# Substitutions in a minibinder against a heme-binding protein

Target, a heme-binding protein or one domain of it: MATLNLAEAEAILGGSKAKMVELGVKMSISVVDPRGDLITMCKMDGAPWRPPAVSRAKAVASASFEVASGALTDNSQAPIFRAFMAMEGGHMIPGQGALPVFRDGEIIGAVGGSGGTAQEDEDCARAGIEAAGFSASR

Starting minibinder, 93 residues: GATLELIEKDGYFLIILRDEGKSLEFRRKYTEEHYEEDKEKMERAYNFVKENIDEVIKEFKELAKEKGTDKIIFDLNRGAMINPEKGEVDLFR

Computed backbone of the complex, before any changes:
């Protein structure tokens, strides 16, 4: 499986940062591979201290289920889903703000944002993915 | 009564819960590169199921009845539910 490399992940961060400037928000963005392993992360100066960890945890959810992390909210309390979260050591958050990254219909990673509204988090993730030439949908 | 086990078979770590002729399986395919990490991940999932076994059994039996099946597989690589008797795959989306 071809996955995001560092140069591609940094391109995603660049697009996400441009969107943060446009929206006037200070956030953290995490880019992970399909296993949920962190490739790169940024925390904007002045962003809250929790967003780096939350952005990564949302990205892990999107990578694992290959959907927007917001789509997982309704199922997050089921014991079967909680077993999955335990598998990830609690580093998985099924809340809006992350999107999967696809190249030609194949999952290659995920991007998660935190520190803005839930929609702003997701919009910044989408902007980064698209700016780098990838898709947030299969 | 119900049985719960964690085994390794055919390149997968499997958590298998059996009760009253029905089975629920959580599975994760591993690679040699990530063997130890994938093993630890499945051990954490196993411990969660063990510590919450009554709740997991209840939800599993309701799902098995709803789907009309005696076997359910949960794929922990991509978050999919598989009904192996009908060959049906449900994604969490």
């Amino acid at each position: 499986m071809a996955t995001l490399n560092l140069a591609e992940a940094e391109a995603i961060l660049g697009g996400s940062k441009a969107k943060m400037v446009e929206l006037g928000v200070k956030m953290s963005i995490s880019v992970v591979d399909p296993r949920g392993d962190l490739i790169t992360m940024c925390k904007m100066d002045g962003a809250p201290w929790r967003p780096p960890a939350v952005s990564r945890a949302k990205a892990v959810a999107s990578a694992s289920f290959e959907v927007a992390s917001g789509a997982l909210t309704d199922n997050s309390q089921a014991p079967i889903f909680r077993a999955f979260m335990a598998m990830e050591g609690g580093h998985m958050i099924p809340g809006q703000g992350a999107l999967p990254v696809f190249r030609d219909g194949e999952i290659i990673g995920a991007v998660g944002g935190s520190g803005g509204t839930a929609q702003e988090d997701e919009d910044c993730a989408r902007a980064g993915i698209e700016a780098a030439g990838f898709s947030a949908s299969r | 009564g119900a049985t719960l086990e964690l085994i390794e078979k055919d390149g997968y770590f499997l958590i298998i819960l059996r009760d009253e002729g029905k089975s629920l399986e959580f599975r994760r395919k591993y690679t040699e590169e990530h063997y130890e990490e994938d093993k630890e991940k499945m051990e954490r999932a196993y411990n969660f199921v063990k510590e919450n076994i009554d709740e997991v059994i209840k939800e599993f039996k309701e799902l098995a009845k709803e789907k009309g099946t005696d076997k359910i597989i949960f794929d922990l690589n991509r978050g999919a539910m598989i009904n192996p008797e009908k060959g049906e795959v449900d994604l969490f989306r």

The site centres on a target helix bearing P79, I80, A83, F84, A86 and M87, nonpolar residues interspersed with the charged R82 and E88. The binder's first helix lies along this surface. Target R35 pairs with binder E37 and D38, while target F65 and V67 meet the binder's C-terminal end.

All structures and effects here come from a prediction model, and real binding may differ. Each variant is built on, and compared with, the incumbent, the best design so far.

## Variant 1: D to P at position 38

This variant's affinity is estimated to be far lower than that of the starting design. Binder D38, in the first helix, forms a salt bridge with target R35. With proline there, the binder cannot be placed reliably. Proline removes both the charge and a backbone hydrogen-bond donor, so the lost pairing, a disturbed helix or both may be responsible.

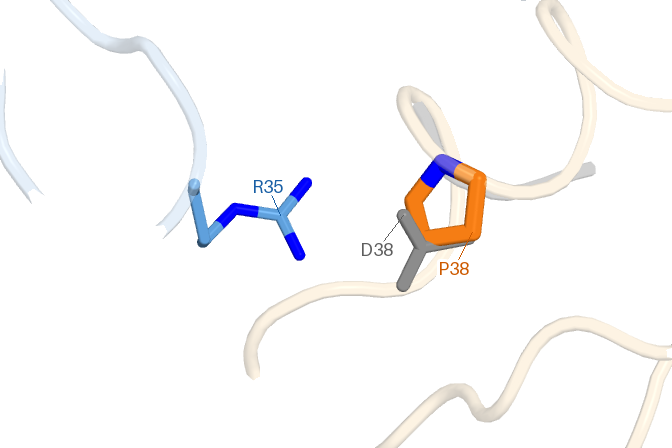
D to P at position 38, overlaid on the earlier pose near target R35, with the old side chain gray, the new one orange and the target blue. Here and below, any dashes link polar atoms that lie close in one sampled model; some don't hold up in repeat predictions, and the text doesn't count them.

## Variant 2: K to E at position 41

Once E41 is introduced, the predicted interaction weakens sharply. Binder K41, in the same helix, rests against target M87 and pairs with target E88, although it lies near the positive target R35. The variant has no dependable docked position. A plausible reading is that glutamate turns attraction to E88 into repulsion, outweighing any benefit near R35.

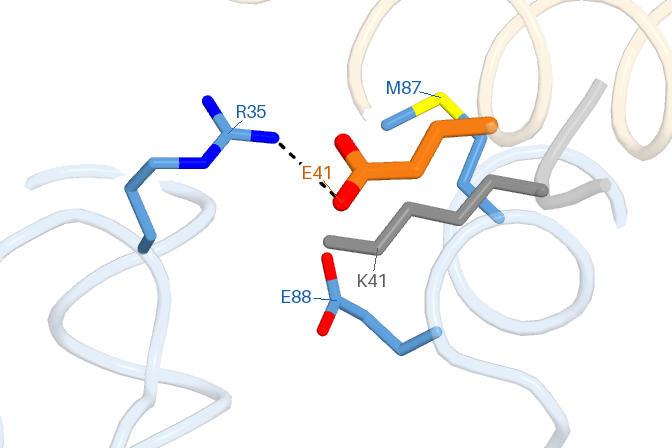
K to E at position 41, with target R35, M87 and E88.

## Variant 3: K to R at position 41

Arginine leaves predicted binding essentially unchanged, and the incumbent stays. R41 keeps the contacts with target M87 and E88, adding a salt bridge to target D37 and a hydrogen bond to the backbone of target R35. These additions bring no evident gain, suggesting that lysine already supplies what matters here.

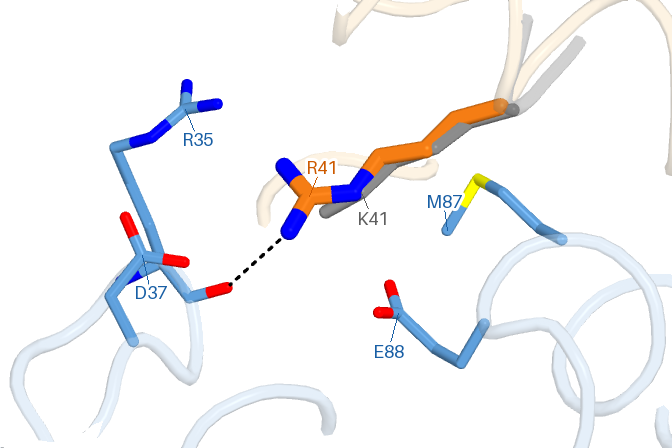
K to R at position 41, with target R35, D37, M87 and E88.

## Variant 4: E to Q at position 37

The estimated affinity is close to the incumbent's, so Q37 is not kept. Binder E37, early in the first helix, pairs with target R35 but sits near the negative target D37. Glutamine trades the salt bridge for a hydrogen bond and removes the like-charge approach. The two effects may roughly cancel.

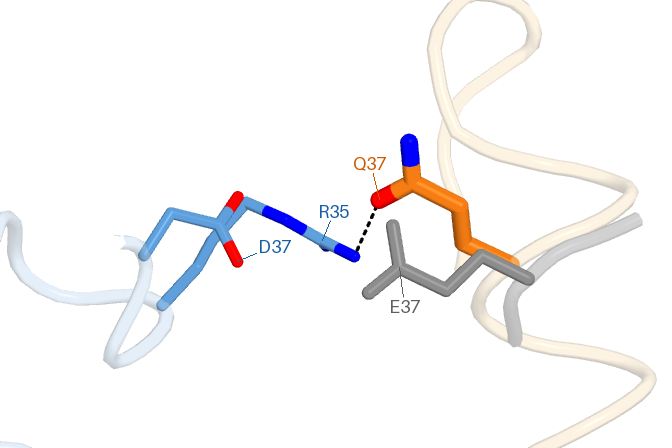
E to Q at position 37, with target R35 and D37.

## Variant 5: E to V at position 55

With V55 in place, the modelled interaction weakens. Binder E55, farther along the helix, touches target P79 and forms a salt bridge with target R82. Valine holds neither, and binder F48 and E59 lose touch with target P79 and A78, respectively. Glutamate's reach and charge probably help secure this end of the helix.

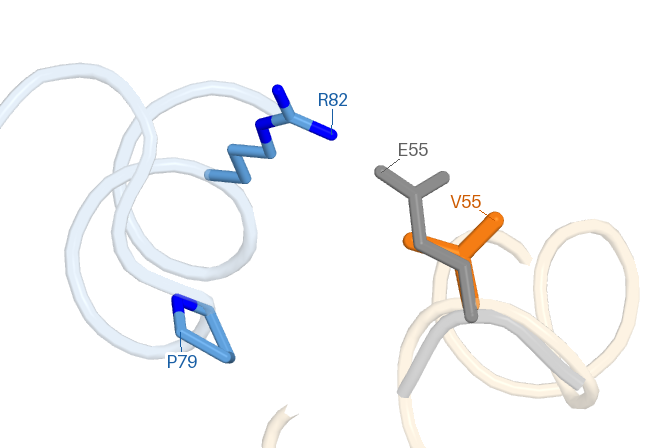
E to V at position 55, with target P79 and R82.

## Variant 6: A to W at position 45

Tryptophan greatly weakens predicted binding. Binder A45, in the middle of the helix, only grazes target A83 and M87. The variant yields no trustworthy complex, perhaps because the broad, rigid indole ring cannot fit between the two helices.

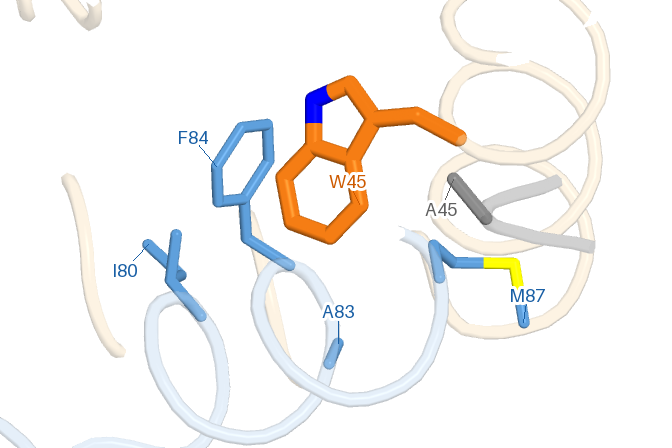
A to W at position 45, with target I80, A83, F84 and M87.

## Variant 7: F to W at position 26 and A to S at position 45

The pair's affinity is estimated to be far below the incumbent's. Binder F26, on the third strand, normally lies against target I80, and A45 faces nonpolar target A83 and M87. The variant's placement is uncertain. A larger ring could crowd the interface, and a hydroxyl could be costly to bury, but the two effects cannot be separated.

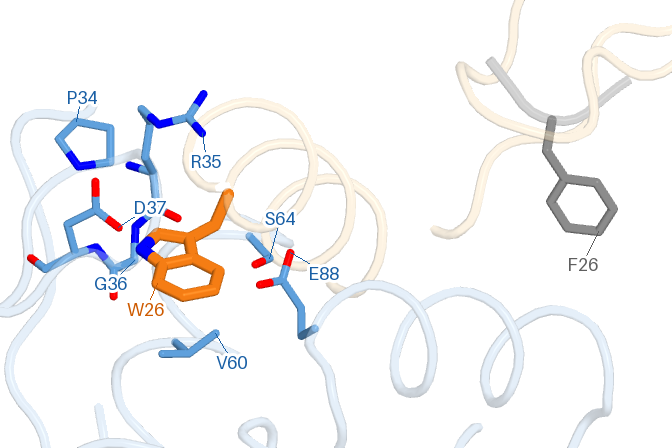
F to W at position 26, overlaid on the earlier pose, with target residues including R35, D37, S64 and E88.

## Variant 8: L to Y at position 76

Once Y76 is introduced, the predicted interaction stays about the same, and the starting design remains the incumbent. Binder L76, in a loop, contacts target F84 and M87. Tyrosine keeps both, reaches target F65 and hydrogen-bonds to target S64 and E88. The cost of stripping water from these polar groups may offset the new bonds.

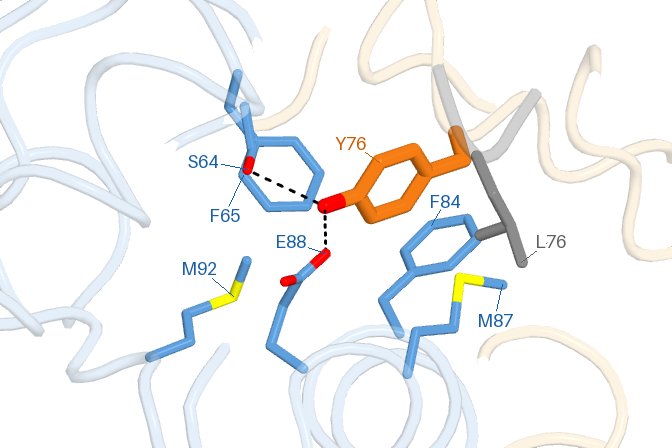
L to Y at position 76, with target S64, F65, F84, M87, E88 and M92.

## Variant 9: E to D at position 37 and L to I at position 91

Together these substitutions strengthen predicted binding, and the variant becomes the incumbent. Binder D37 keeps the salt bridge with target R35 and, in this model, avoids the close approach to target D37. In the C-terminal loop, I91 brushes target F65 and V67, where L91 has no consistent contact. Binder E59 also gains target I80, while F48 loses target P79. Neither substitution is tested alone, so the credit belongs to the pair.

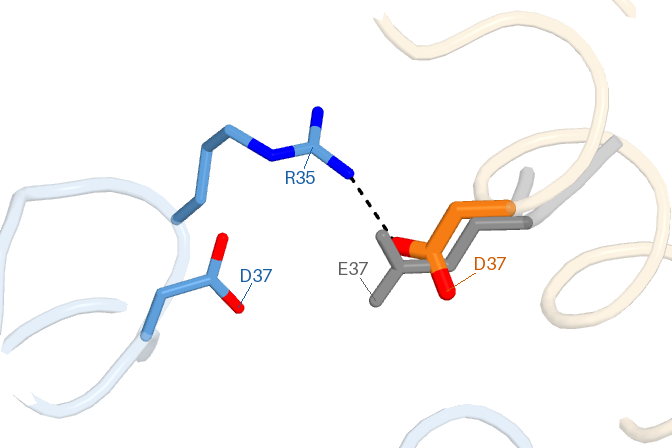
E to D at position 37, with target R35 and D37.

## Variant 10: I to F at position 91

The estimated affinity falls far below that of the new incumbent. F91 gives up isoleucine's light contact with target F65 and V67. Binder G79 also loses its backbone hydrogen bond to target S64, and binder F92 separates from target F81. The aromatic ring may displace the loop and its neighbours, which would explain so large an effect at a marginal contact.

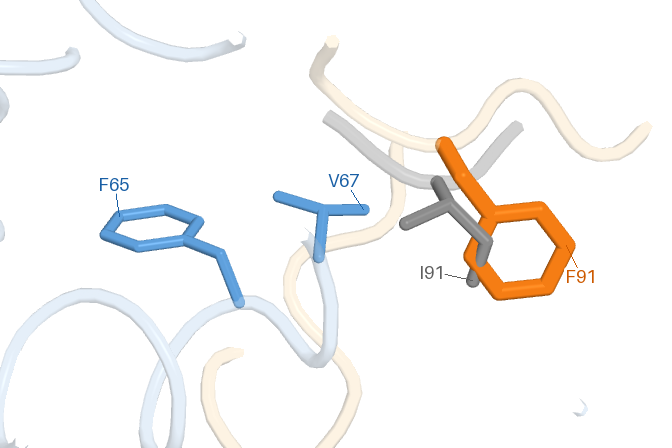
I to F at position 91, with target F65 and V67.

## Variant 11: F to H at position 26 and F to N at position 48

With both in place, the modelled interaction weakens severely. In the incumbent, binder F26 covers target I80 and A83, and the helical F48 covers target R82, A83 and A86. No reliable arrangement emerges for the variant. Polar side chains probably suit this largely nonpolar surface poorly, though each substitution's share is unknown.

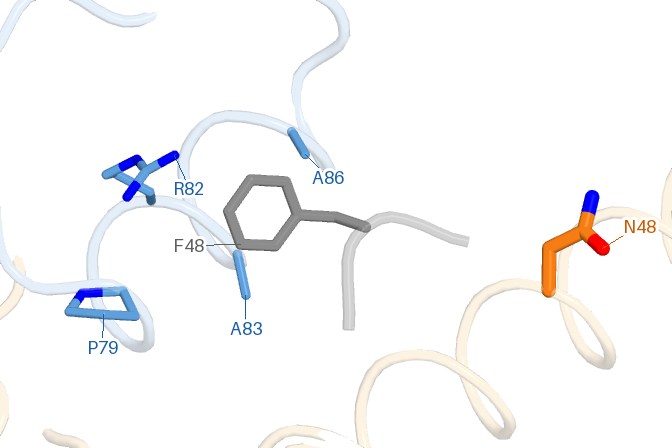
F to N at position 48, overlaid on the earlier pose, with target P79, R82, A83 and A86.

## Variant 12: K to Y at position 41 and V to T at position 56

This combination greatly weakens predicted binding. Binder K41 pairs with target E88, and V56, in the same helix, lightly touches target P79 and I80. The variant cannot be docked with confidence. Tyrosine removes a charge and threonine puts a hydroxyl beside nonpolar residues, so either could contribute.

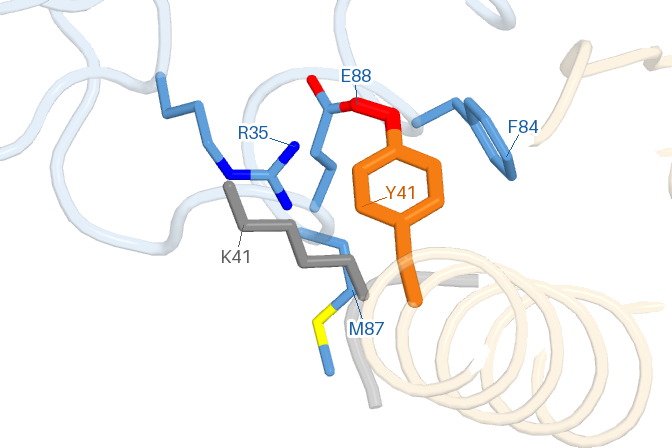
K to Y at position 41, with target R35, F84, M87 and E88.

## Variant 13: A to M at position 45

Affinity is estimated to be higher than the incumbent's, and M45 is carried forward. In the incumbent, A45 contacts only target M87, whereas methionine lies against target A83, F84 and M87. Binder F26 gives up its own contact with A83. A flexible, unbranched side chain apparently fills a space that alanine leaves open and tryptophan cannot fit.

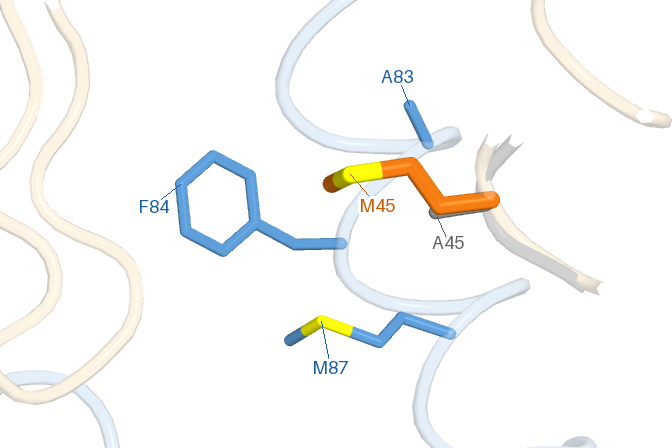
A to M at position 45, with target A83, F84 and M87.

## Variant 14: L to A at position 76

Once A76 is introduced, the predicted interaction strengthens, giving a new incumbent. Alanine only skims target F84 and M87, which leucine contacts fully, so the local contacts do not explain the gain. Elsewhere, binder L24 reaches target I80 and F26 reaches target F84, while binder D37 comes near target D37.

The third strand may settle more snugly against the target. However, Y76 brings the same strand contacts without a gain, in a design lacking M45, so the benefit may depend on the surrounding substitutions.

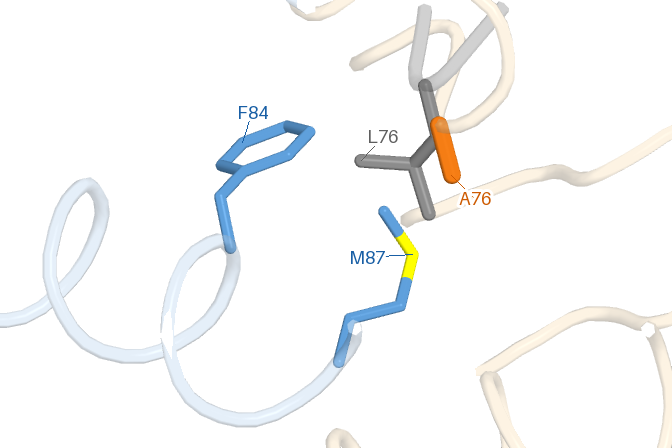
L to A at position 76, with target F84 and M87.

## Variant 15: K to V at position 41

Valine weakens predicted binding. V41 still touches target M87 but cannot pair with target E88, and binder D37 loses its salt bridge to target R35. Relief of the nearby like-charge approaches does not appear to compensate. Alongside the other variants at this position, this points to a need for a long, positively charged side chain.

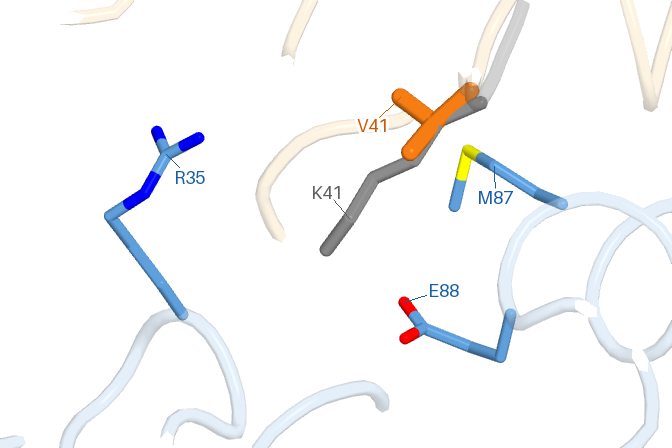
K to V at position 41, with target R35, M87 and E88.

## Variant 16: N to I at position 77

The estimated affinity is about equal to the incumbent's, and N77 stays. Either residue at this loop position makes only glancing contact with target S64. Binder A76 gains contact with target M87, while G79 loses its backbone hydrogen bond to S64, so losing that bond need not be costly in itself.

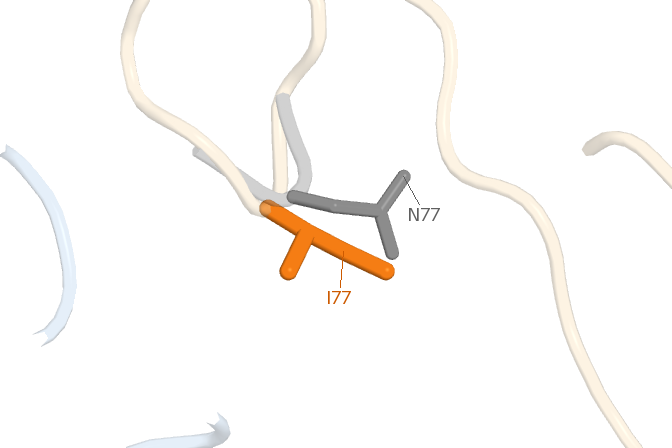
N to I at position 77, with no target residue near enough to draw.

## The final design

The best design overall is variant 14: GATLELIEKDGYFLIILRDEGKSLEFRRKYTEEHYEDDKEKMERMYNFVKENIDEVIKEFKELAKEKGTDKIIFDANRGAMINPEKGEVDIFR

It carries E to D at position 37, A to M at position 45, L to A at position 76 and L to I at position 91. Its predicted binding is far stronger than that of the starting design, and its interface is modelled with confidence.

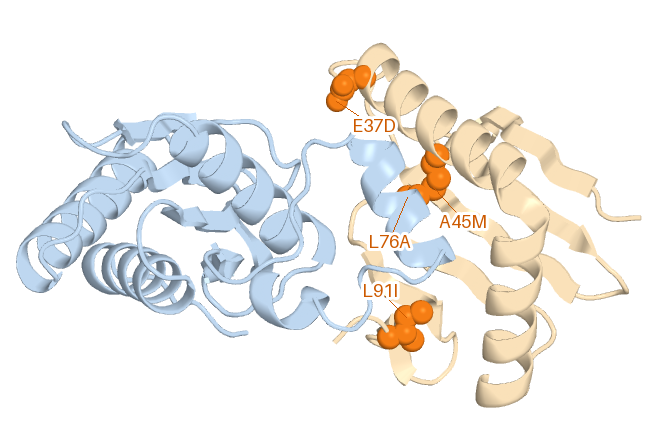
The final complex, with the target pale blue, the binder pale orange and the side chains that differ from the start as orange spheres.

## What this target wants from a binder

The predictions favor well-fitted nonpolar cover over the target helix from P79 to M87. Binder L24, F26 and F74 gather around target I80, F48 spans target R82, A83 and A86, and F92 meets target F65, F81 and F84. Of these, only F26 and F48 are varied, and never alone. In the middle, position 45 does best with flexible methionine.

Around that core, the predictions favor complementary charges: binder D38 facing target R35, lysine or arginine at 41 facing target E88, and E55 facing target R82. Position 37 is more forgiving, accepting an acid or a neutral hydrogen-bonding side chain. In the binder's loops, alanine is preferred at 76, and isoleucine at 91 is favored in combination with D37.

The changes to avoid, by these predictions, are proline at 38, loss of the positive charge at 41, valine at 55, bulky rings at 45 or 91, and polar replacements for F26 and F48 together. Extra contacts alone, as with R41 and Y76, do not ensure stronger predicted binding.